# Side-chain substitutions in a minibinder against a Hint domain protein

The target was a Hedgehog/Intein (Hint) domain-containing protein from Micromonospora: MARMLIVDSFTVPRVGVVITGRPELADIREGDALWLNQGELRHRVSVRAVHHLCARFIDSRVALAGVNTSLVLDGVPEGTELPGLWLSSE

The starting design was a 77-residue minibinder: MSEMMKEMLKLLKKIKGKLSKKSYKRAKKIVKKMMKQYNGSKKEIKKMFRVIILMQLLLKYKGDDEILELMEEVVDN

Here is the predicted structure of the unmutated complex.
């Protein structure tokens, strides 16, 4: 079971929604399907890409638990205010 | 020199070697401005994270002008 608090978000033209945070409890991987939790609502999103703030990681497709990392997300509803929301695997 | 500044300089070297001279000069100017204004505050740390990620995307999308424009906006605001 992984979870991640969204600390920052911004949209990049032709790429999509990028969020930054630190995975907790477990790693998050490219291709993972996650829940975006917005109050009582849950939206299914997916991890299209993982981007590290340091290029020293062995597997660039994994956002390691405890490490501040950025994700490119697919499926985020238009206009969602992302900072402060949680991503969760379950 | 902070680990984030070192990462930006490493990415700038990659941009110089892999992208056009025009893209490199524009990216270099933006990075220099970021470093000059950096003061260690939470706001400036947030900007630096965004710039690092945008530089990675700039390399992936081969010098996309819209990404360069966004990098400049991040540093300026």
């Amino acid at each position: 079971m992984a979870r991640m608090l969204i600390v920052d978000s911004f949209t990049v033209p032709r790429v999509g929604v990028v969020i930054t945070g630190r995975p907790e409890l477990a790693d998050i991987r490219e291709g993972d399907a996650l829940w975006l939790n917005q109050g009582e609502l849950r939206h299914r999103v997916s991890v299209r890409a993982v981007h590290h703030l340091c290029a020293r990681f062995i597997d660039s497709r994994v956002a390691l638990a405890g490490v501040n990392t950025s994700l490119v997300l697919d499926g985020v509803p238009e206009g969602t205010e992302l900072p402060g929301l949680w991503l969760s695997s379950e | 020199m902070s680990e984030m500044m070192k990462e930006m300089l490493k990415l700038l070297k990659k941009i110089k070697g892999k992208l056009s001279k025009k893209s490199y000069k524009r990216a270099k100017k933006i990075v220099k401005k970021m470093m000059k204004q950096y003061n260690g505050s939470k706001k400036e740390i947030k900007k630096m994270f965004r710039v690092i990620i945008l530089m990675q995307l700039l390399l992936k999308y081969k010098g996309d002008d819209e990404i360069l424009e966004l990098m400049e906006e991040v540093v300026d605001n």

Binder helix 3 lay across the target's Phe10, Val12, Val15, His51 and Leu53, a largely nonpolar surface flanked by charged Asp8 and Arg14. All structures and binding effects described here were computed, and none was measured. Each candidate carried substitutions in the binder and was compared with the best design so far, called the reference.

## 1. Met4Glu

Binder Met4, in helix 1, had no lasting contact with the target. With glutamate there, predicted affinity increased, and this candidate became the reference. Glu4 only grazed target Leu53, so the contacts did not explain the gain.

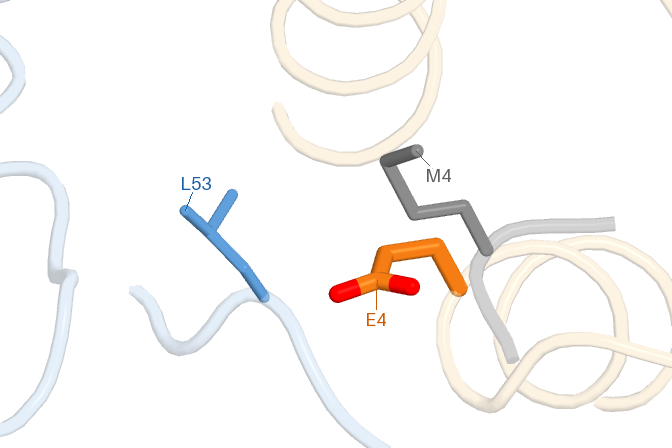
Met4Glu near target Leu53, with the old side chain gray, the new one orange and target residues blue. Here and below, any dashes link polar atoms that lie close in one sampled model; the discussion ignores those that don't recur across predictions.

## 2. Leu11Tyr

Binder Leu11, also in helix 1, likewise lacked a steady target partner. Tyrosine came out ahead in the prediction and was carried forward. It hydrogen-bonded to the backbone of target His52 and Cys54 and rested against Cys54, Ala55 and Ile58. Its longer reach and hydroxyl probably let it engage this loop.

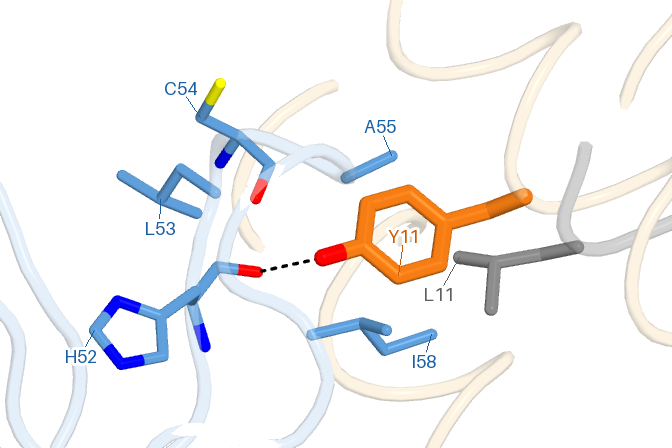
Leu11Tyr with target His52, Cys54, Ala55 and Ile58.

## 3. Glu66Phe

In helix 4, binder Glu66 lay against target Pro13. Phenylalanine brought a predicted loss. The ring touched target Pro13 and Arg14, but binder Tyr61 and Asp64 no longer leaned on that arginine, suggesting that the added bulk disturbed its neighbors.

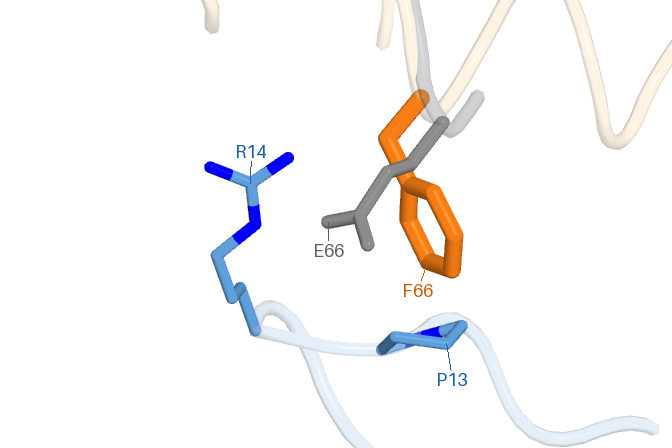
Glu66Phe beside target Pro13 and Arg14.

## 4. Tyr61Gly + Lys62Pro + Ile67Leu

Binder Tyr61, in helix 3, touched target Arg14 and Val15. The binder's loop residue Lys62 had no steady partner, and its Ile67 met target Val12. The calculation disfavored the combination. Neither Gly61 nor Pro62 engaged the target, and Leu67 only brushed Val12. Lost packing or an altered backbone at the helix end may have been responsible.

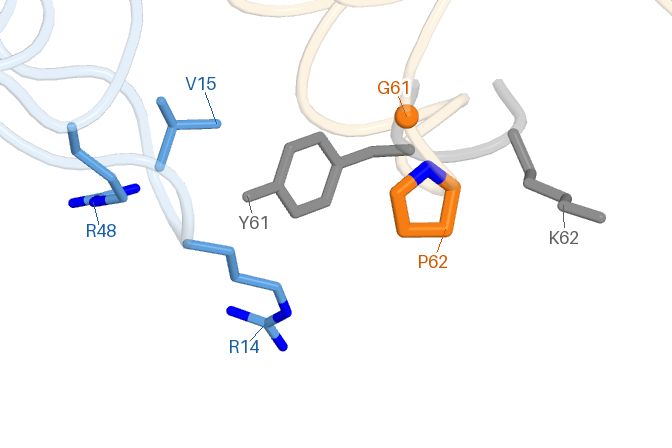
Tyr61Gly + Lys62Pro with target Arg14, Val15 and Arg48.

## 5. Tyr11Leu + Ile53Val + Glu73Asp

Binder Tyr11 held the target loop around Cys54, while binder Ile53, in helix 3, contacted target Phe10, His51, Leu53 and Ser70. Glu73, in binder helix 4, had no steady partner. This candidate was predicted to bind better and became the reference.

The smaller Val53 retained target Phe10 and His51, while Leu11 and Asp73 made no lasting contact. Binder Glu3, Glu7 and Phe49 picked up target Arg56, Ala55 and Asn68, respectively. The helices may have settled differently, offsetting the lost tyrosine hydrogen bonds, but no single substitution could be credited.

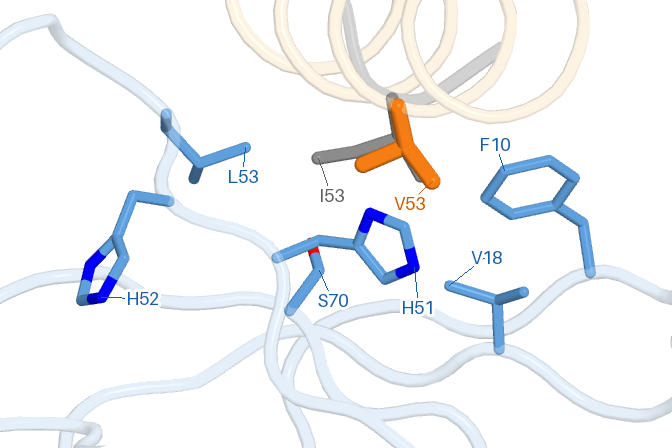
Ile53Val among target Phe10, His51, Leu53 and Ser70.

## 6. Ile52Thr + Gln56Met + Tyr61Met

Along binder helix 3, Ile52 touched target Leu53, Gln56 hydrogen-bonded to target His51 and the His52 backbone, and Tyr61 met target Val15. Predicted affinity decreased sharply. Thr52 kept its partner, Met56 lay against target Ile58 without those hydrogen bonds, and Met61 made only glancing contact. Losing the glutamine amide was a plausible cause, though not isolated here.

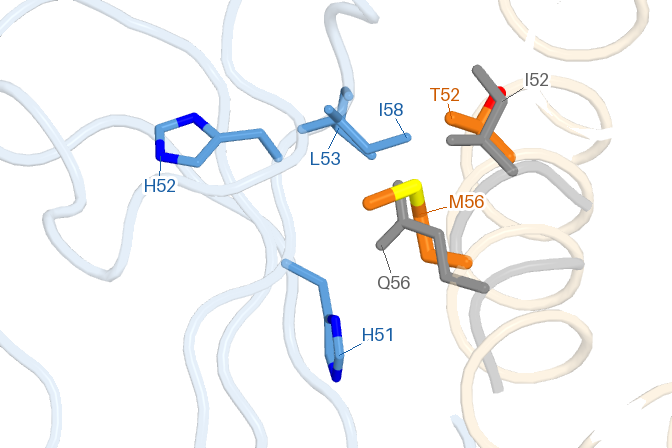
Ile52Thr + Gln56Met with target His51, His52, Leu53 and Ile58.

## 7. Asp64Tyr

The binder's loop residue Asp64 formed a salt bridge with target Arg14. Tyrosine left the prediction about level, and the reference stood. It lay against target Pro13 and Arg14 and hydrogen-bonded to the Pro13 backbone, perhaps compensating for the lost charge pair.

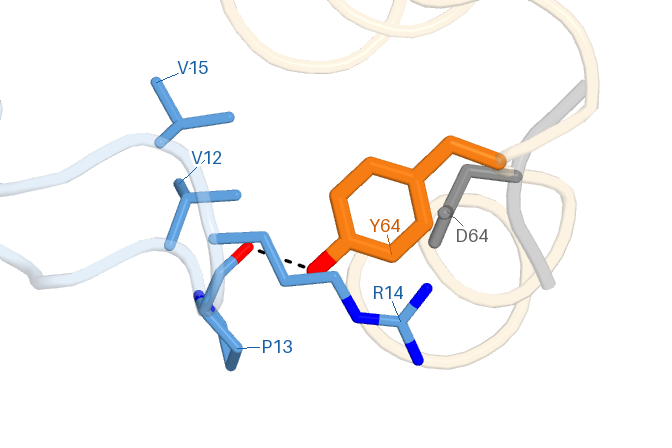
Asp64Tyr beside target Pro13 and Arg14.

## 8. Ile52Thr + Tyr61Ile + Leu70Glu

Binder Ile52 and Tyr61 met target Leu53 and Val15, respectively, while Leu70 in helix 4 covered target Phe10 and Val12. The candidate came out far behind in the prediction. Thr52 stayed in contact, but Ile61 merely skimmed the target, and Glu70 only grazed target Thr11 and Pro13. A carboxylate probably suited this nonpolar patch poorly, although the other substitutions may have contributed.

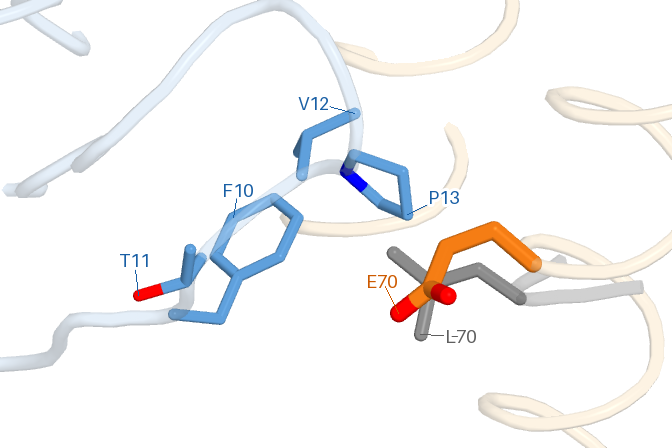
Leu70Glu with target Phe10, Thr11, Val12 and Pro13.

## 9. Gln56Ala

Binder Gln56, hydrogen-bonded to target His51 and the His52 backbone, was now changed alone. The predicted loss was large. Alanine made only faint contact with target His52 and Ile58. Since the longer methionine had also accompanied a large loss, the position likely needed hydrogen bonding as well as reach.

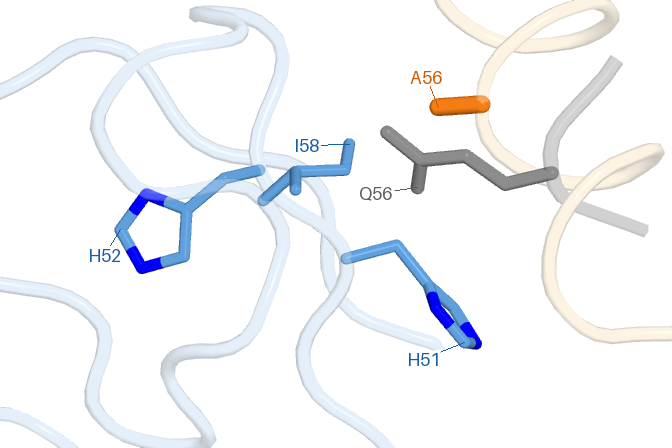
Gln56Ala near target His51, His52 and Ile58.

## 10. Glu4Trp + Glu7Met + Tyr61Trp

Binder Glu4 brushed target Leu53 and Cys54, while binder Glu7 lay along both and Ala55, hydrogen-bonding to the Ala55 backbone. Binder Tyr61 touched target Val15. Predicted affinity hardly changed, and the substitutions were not kept. Trp4 remained peripheral, Met7 traded the hydrogen bond for contact with target Ile58, and Trp61 covered target Arg14 and Val15. Gains and losses may have canceled.

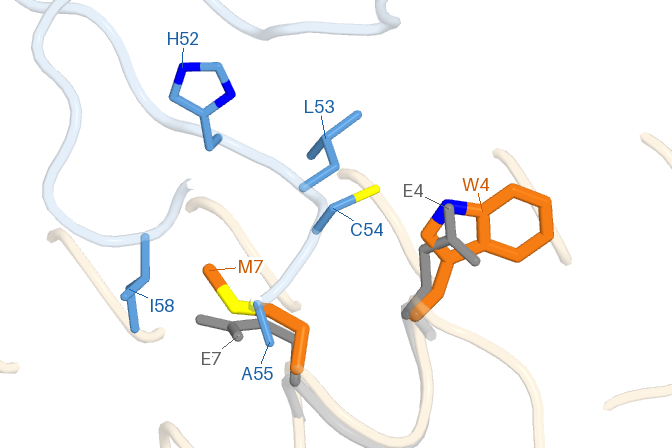
Glu4Trp + Glu7Met with target Leu53, Cys54, Ala55 and Ile58.

## 11. Phe49Trp

Binder Phe49, in helix 3, rested on target Leu53 and Asn68. The calculation rated tryptophan about equally, so phenylalanine stayed. The larger ring kept both partners and added target Val7 and Thr20, suggesting room for extra bulk but little reward.

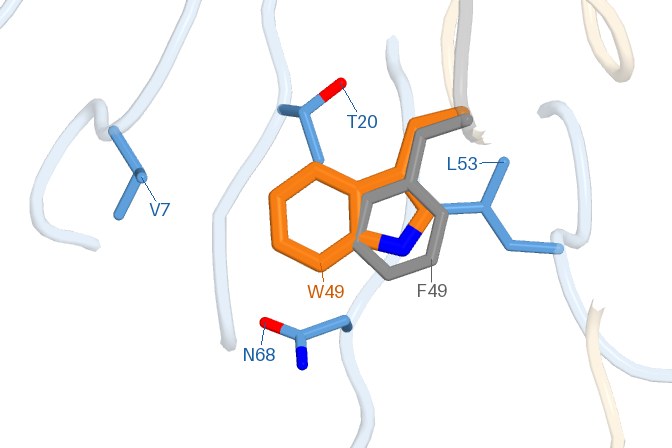
Phe49Trp among target Val7, Thr20, Leu53 and Asn68.

## 12. Phe49Leu

The same binder ring, against target Leu53 and Asn68, was next exchanged for leucine. This candidate was predicted to bind worse. Leu49 retained only Leu53. A broad aromatic face probably filled this space better than a smaller, branched side chain.

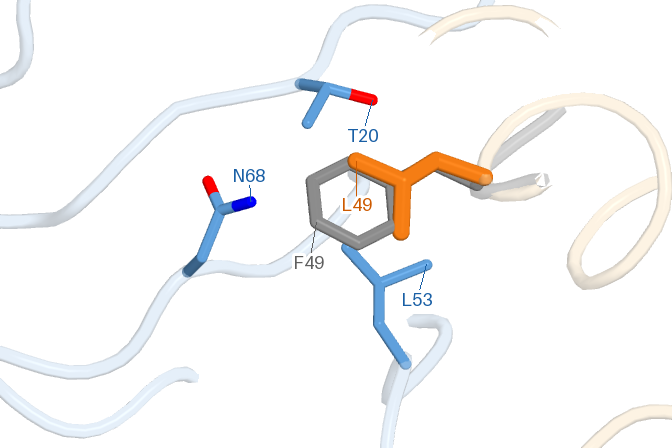
Phe49Leu with target Thr20, Leu53 and Asn68.

## 13. Glu3Trp

Binder Glu3, early in helix 1, touched target Arg56. Tryptophan was strongly disfavored by the calculation. It lay on target Leu53 and Cys54 instead, and binder Asp64 lost its salt bridge. The contacts did not readily explain so large an effect, since the Arg56 contact and the salt bridge had each disappeared in neutral candidates.

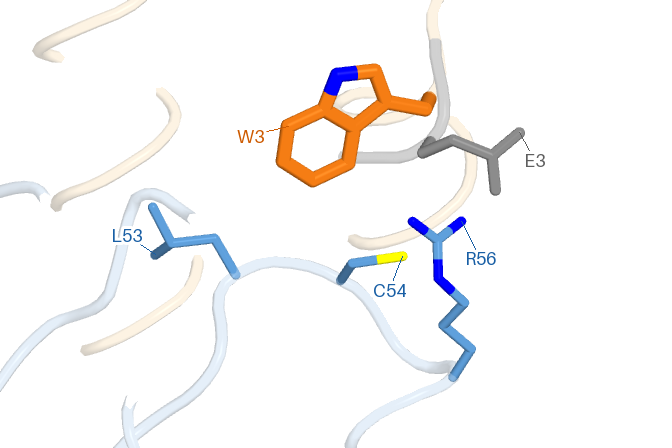
Glu3Trp near target Leu53, Cys54 and Arg56.

## 14. Lys28Glu

Binder Lys28, in helix 2, had no steady target contact. Reversing its charge made essentially no predicted difference, and the reference remained. Glu28 was also out of reach, which probably explained the indifference.

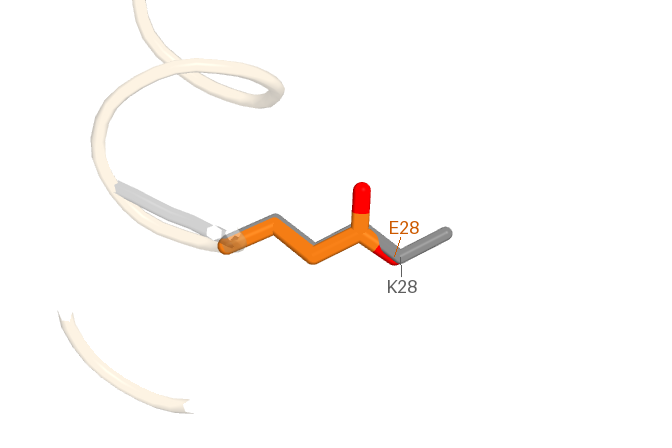
Lys28Glu, with no target residue close enough to draw.

## 15. Phe49Lys + Tyr61Phe + Leu70Ala

Binder Phe49 contacted target Leu53 and Asn68, binder Tyr61 met target Val15, and binder Leu70 covered target Phe10 and Val12. Together, the substitutions gave a large predicted loss. Phe61 preserved its contact, but Lys49 kept only Leu53 and Ala70 had no steady partner. Reduced nonpolar packing at positions 49 and 70 was a likely cause, though their shares could not be separated.

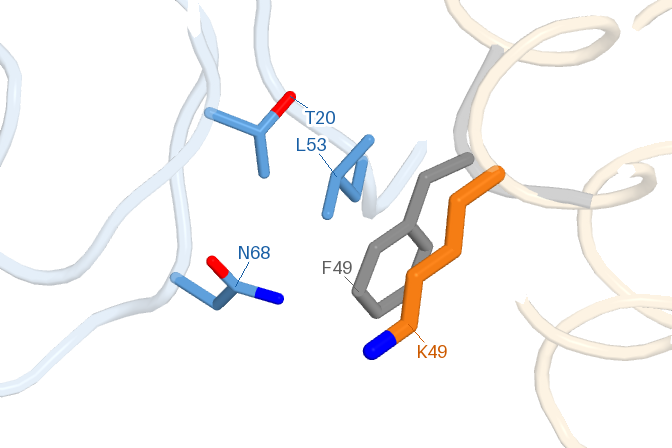
Phe49Lys with target Thr20, Leu53 and Asn68.

## 16. Ile52Trp

Binder Ile52 sat against target Leu53. With tryptophan, predicted affinity decreased steeply. Trp52 still touched Leu53 and even hydrogen-bonded to its backbone, but binder Phe49, Glu3 and Glu7 lost packing against target Leu53, Arg56 and Ala55, respectively. The bulky ring may have crowded out its neighbors.

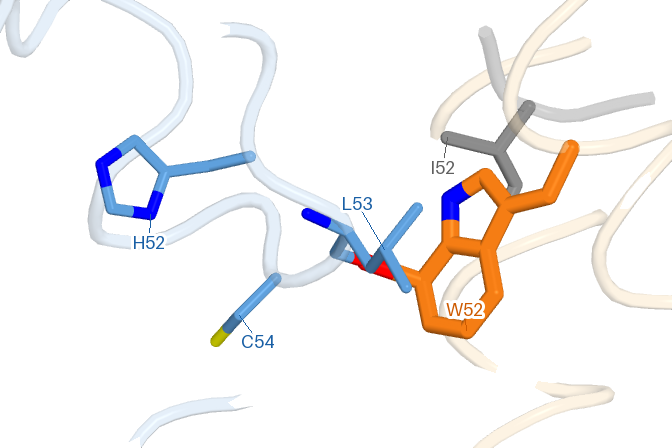
Ile52Trp beside target His52, Leu53 and Cys54.

## The best design and what the target wants

Candidate 5 was the best overall and came out far ahead of the start in the prediction. With position 11 back to leucine, it differed from the start by Met4Glu + Ile53Val + Glu73Asp.

Its sequence was: MSEEMKEMLKLLKKIKGKLSKKSYKRAKKIVKKMMKQYNGSKKEIKKMFRVIVLMQLLLKYKGDDEILELMEDVVDN

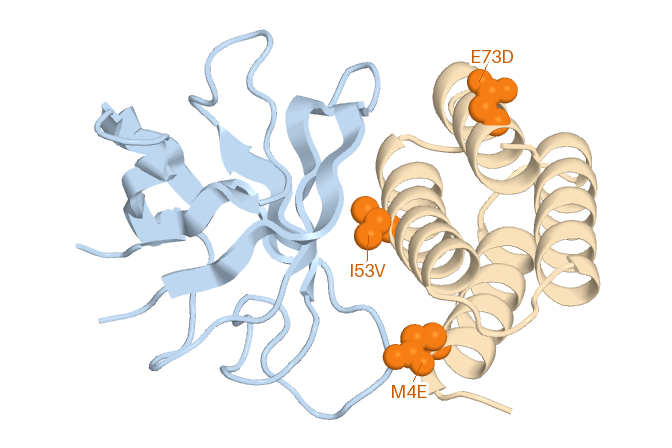
The final complex, with the target pale blue, the binder pale orange and side chains that differ from the start as orange spheres.

The predictions favored an interface carried by binder helix 3, with glutamine at 56 hydrogen-bonding to target His51 and the His52 backbone. They favored an aromatic ring at binder position 49 and a moderately sized nonpolar residue at 52, both against target Leu53. Binder Val53, Leu54, Leu57, Tyr61 and Leu70 covered the nonpolar stretch formed by target Phe10, Val12 and Val15.

At the edges, the favored binder had glutamates at 3, 4 and 7 near the target loop from Leu53 to Arg56. Binder Arg50 paired with target Asp8, though it was never varied, while position 64 accepted aspartate or tyrosine. The predictions argued against removing the amide at binder position 56, replacing the ring at 49 with leucine, or placing tryptophan at 3 or 52. On the weaker evidence of combined substitutions, they also disfavored a small or charged residue at 70 and a nonaromatic one at 61.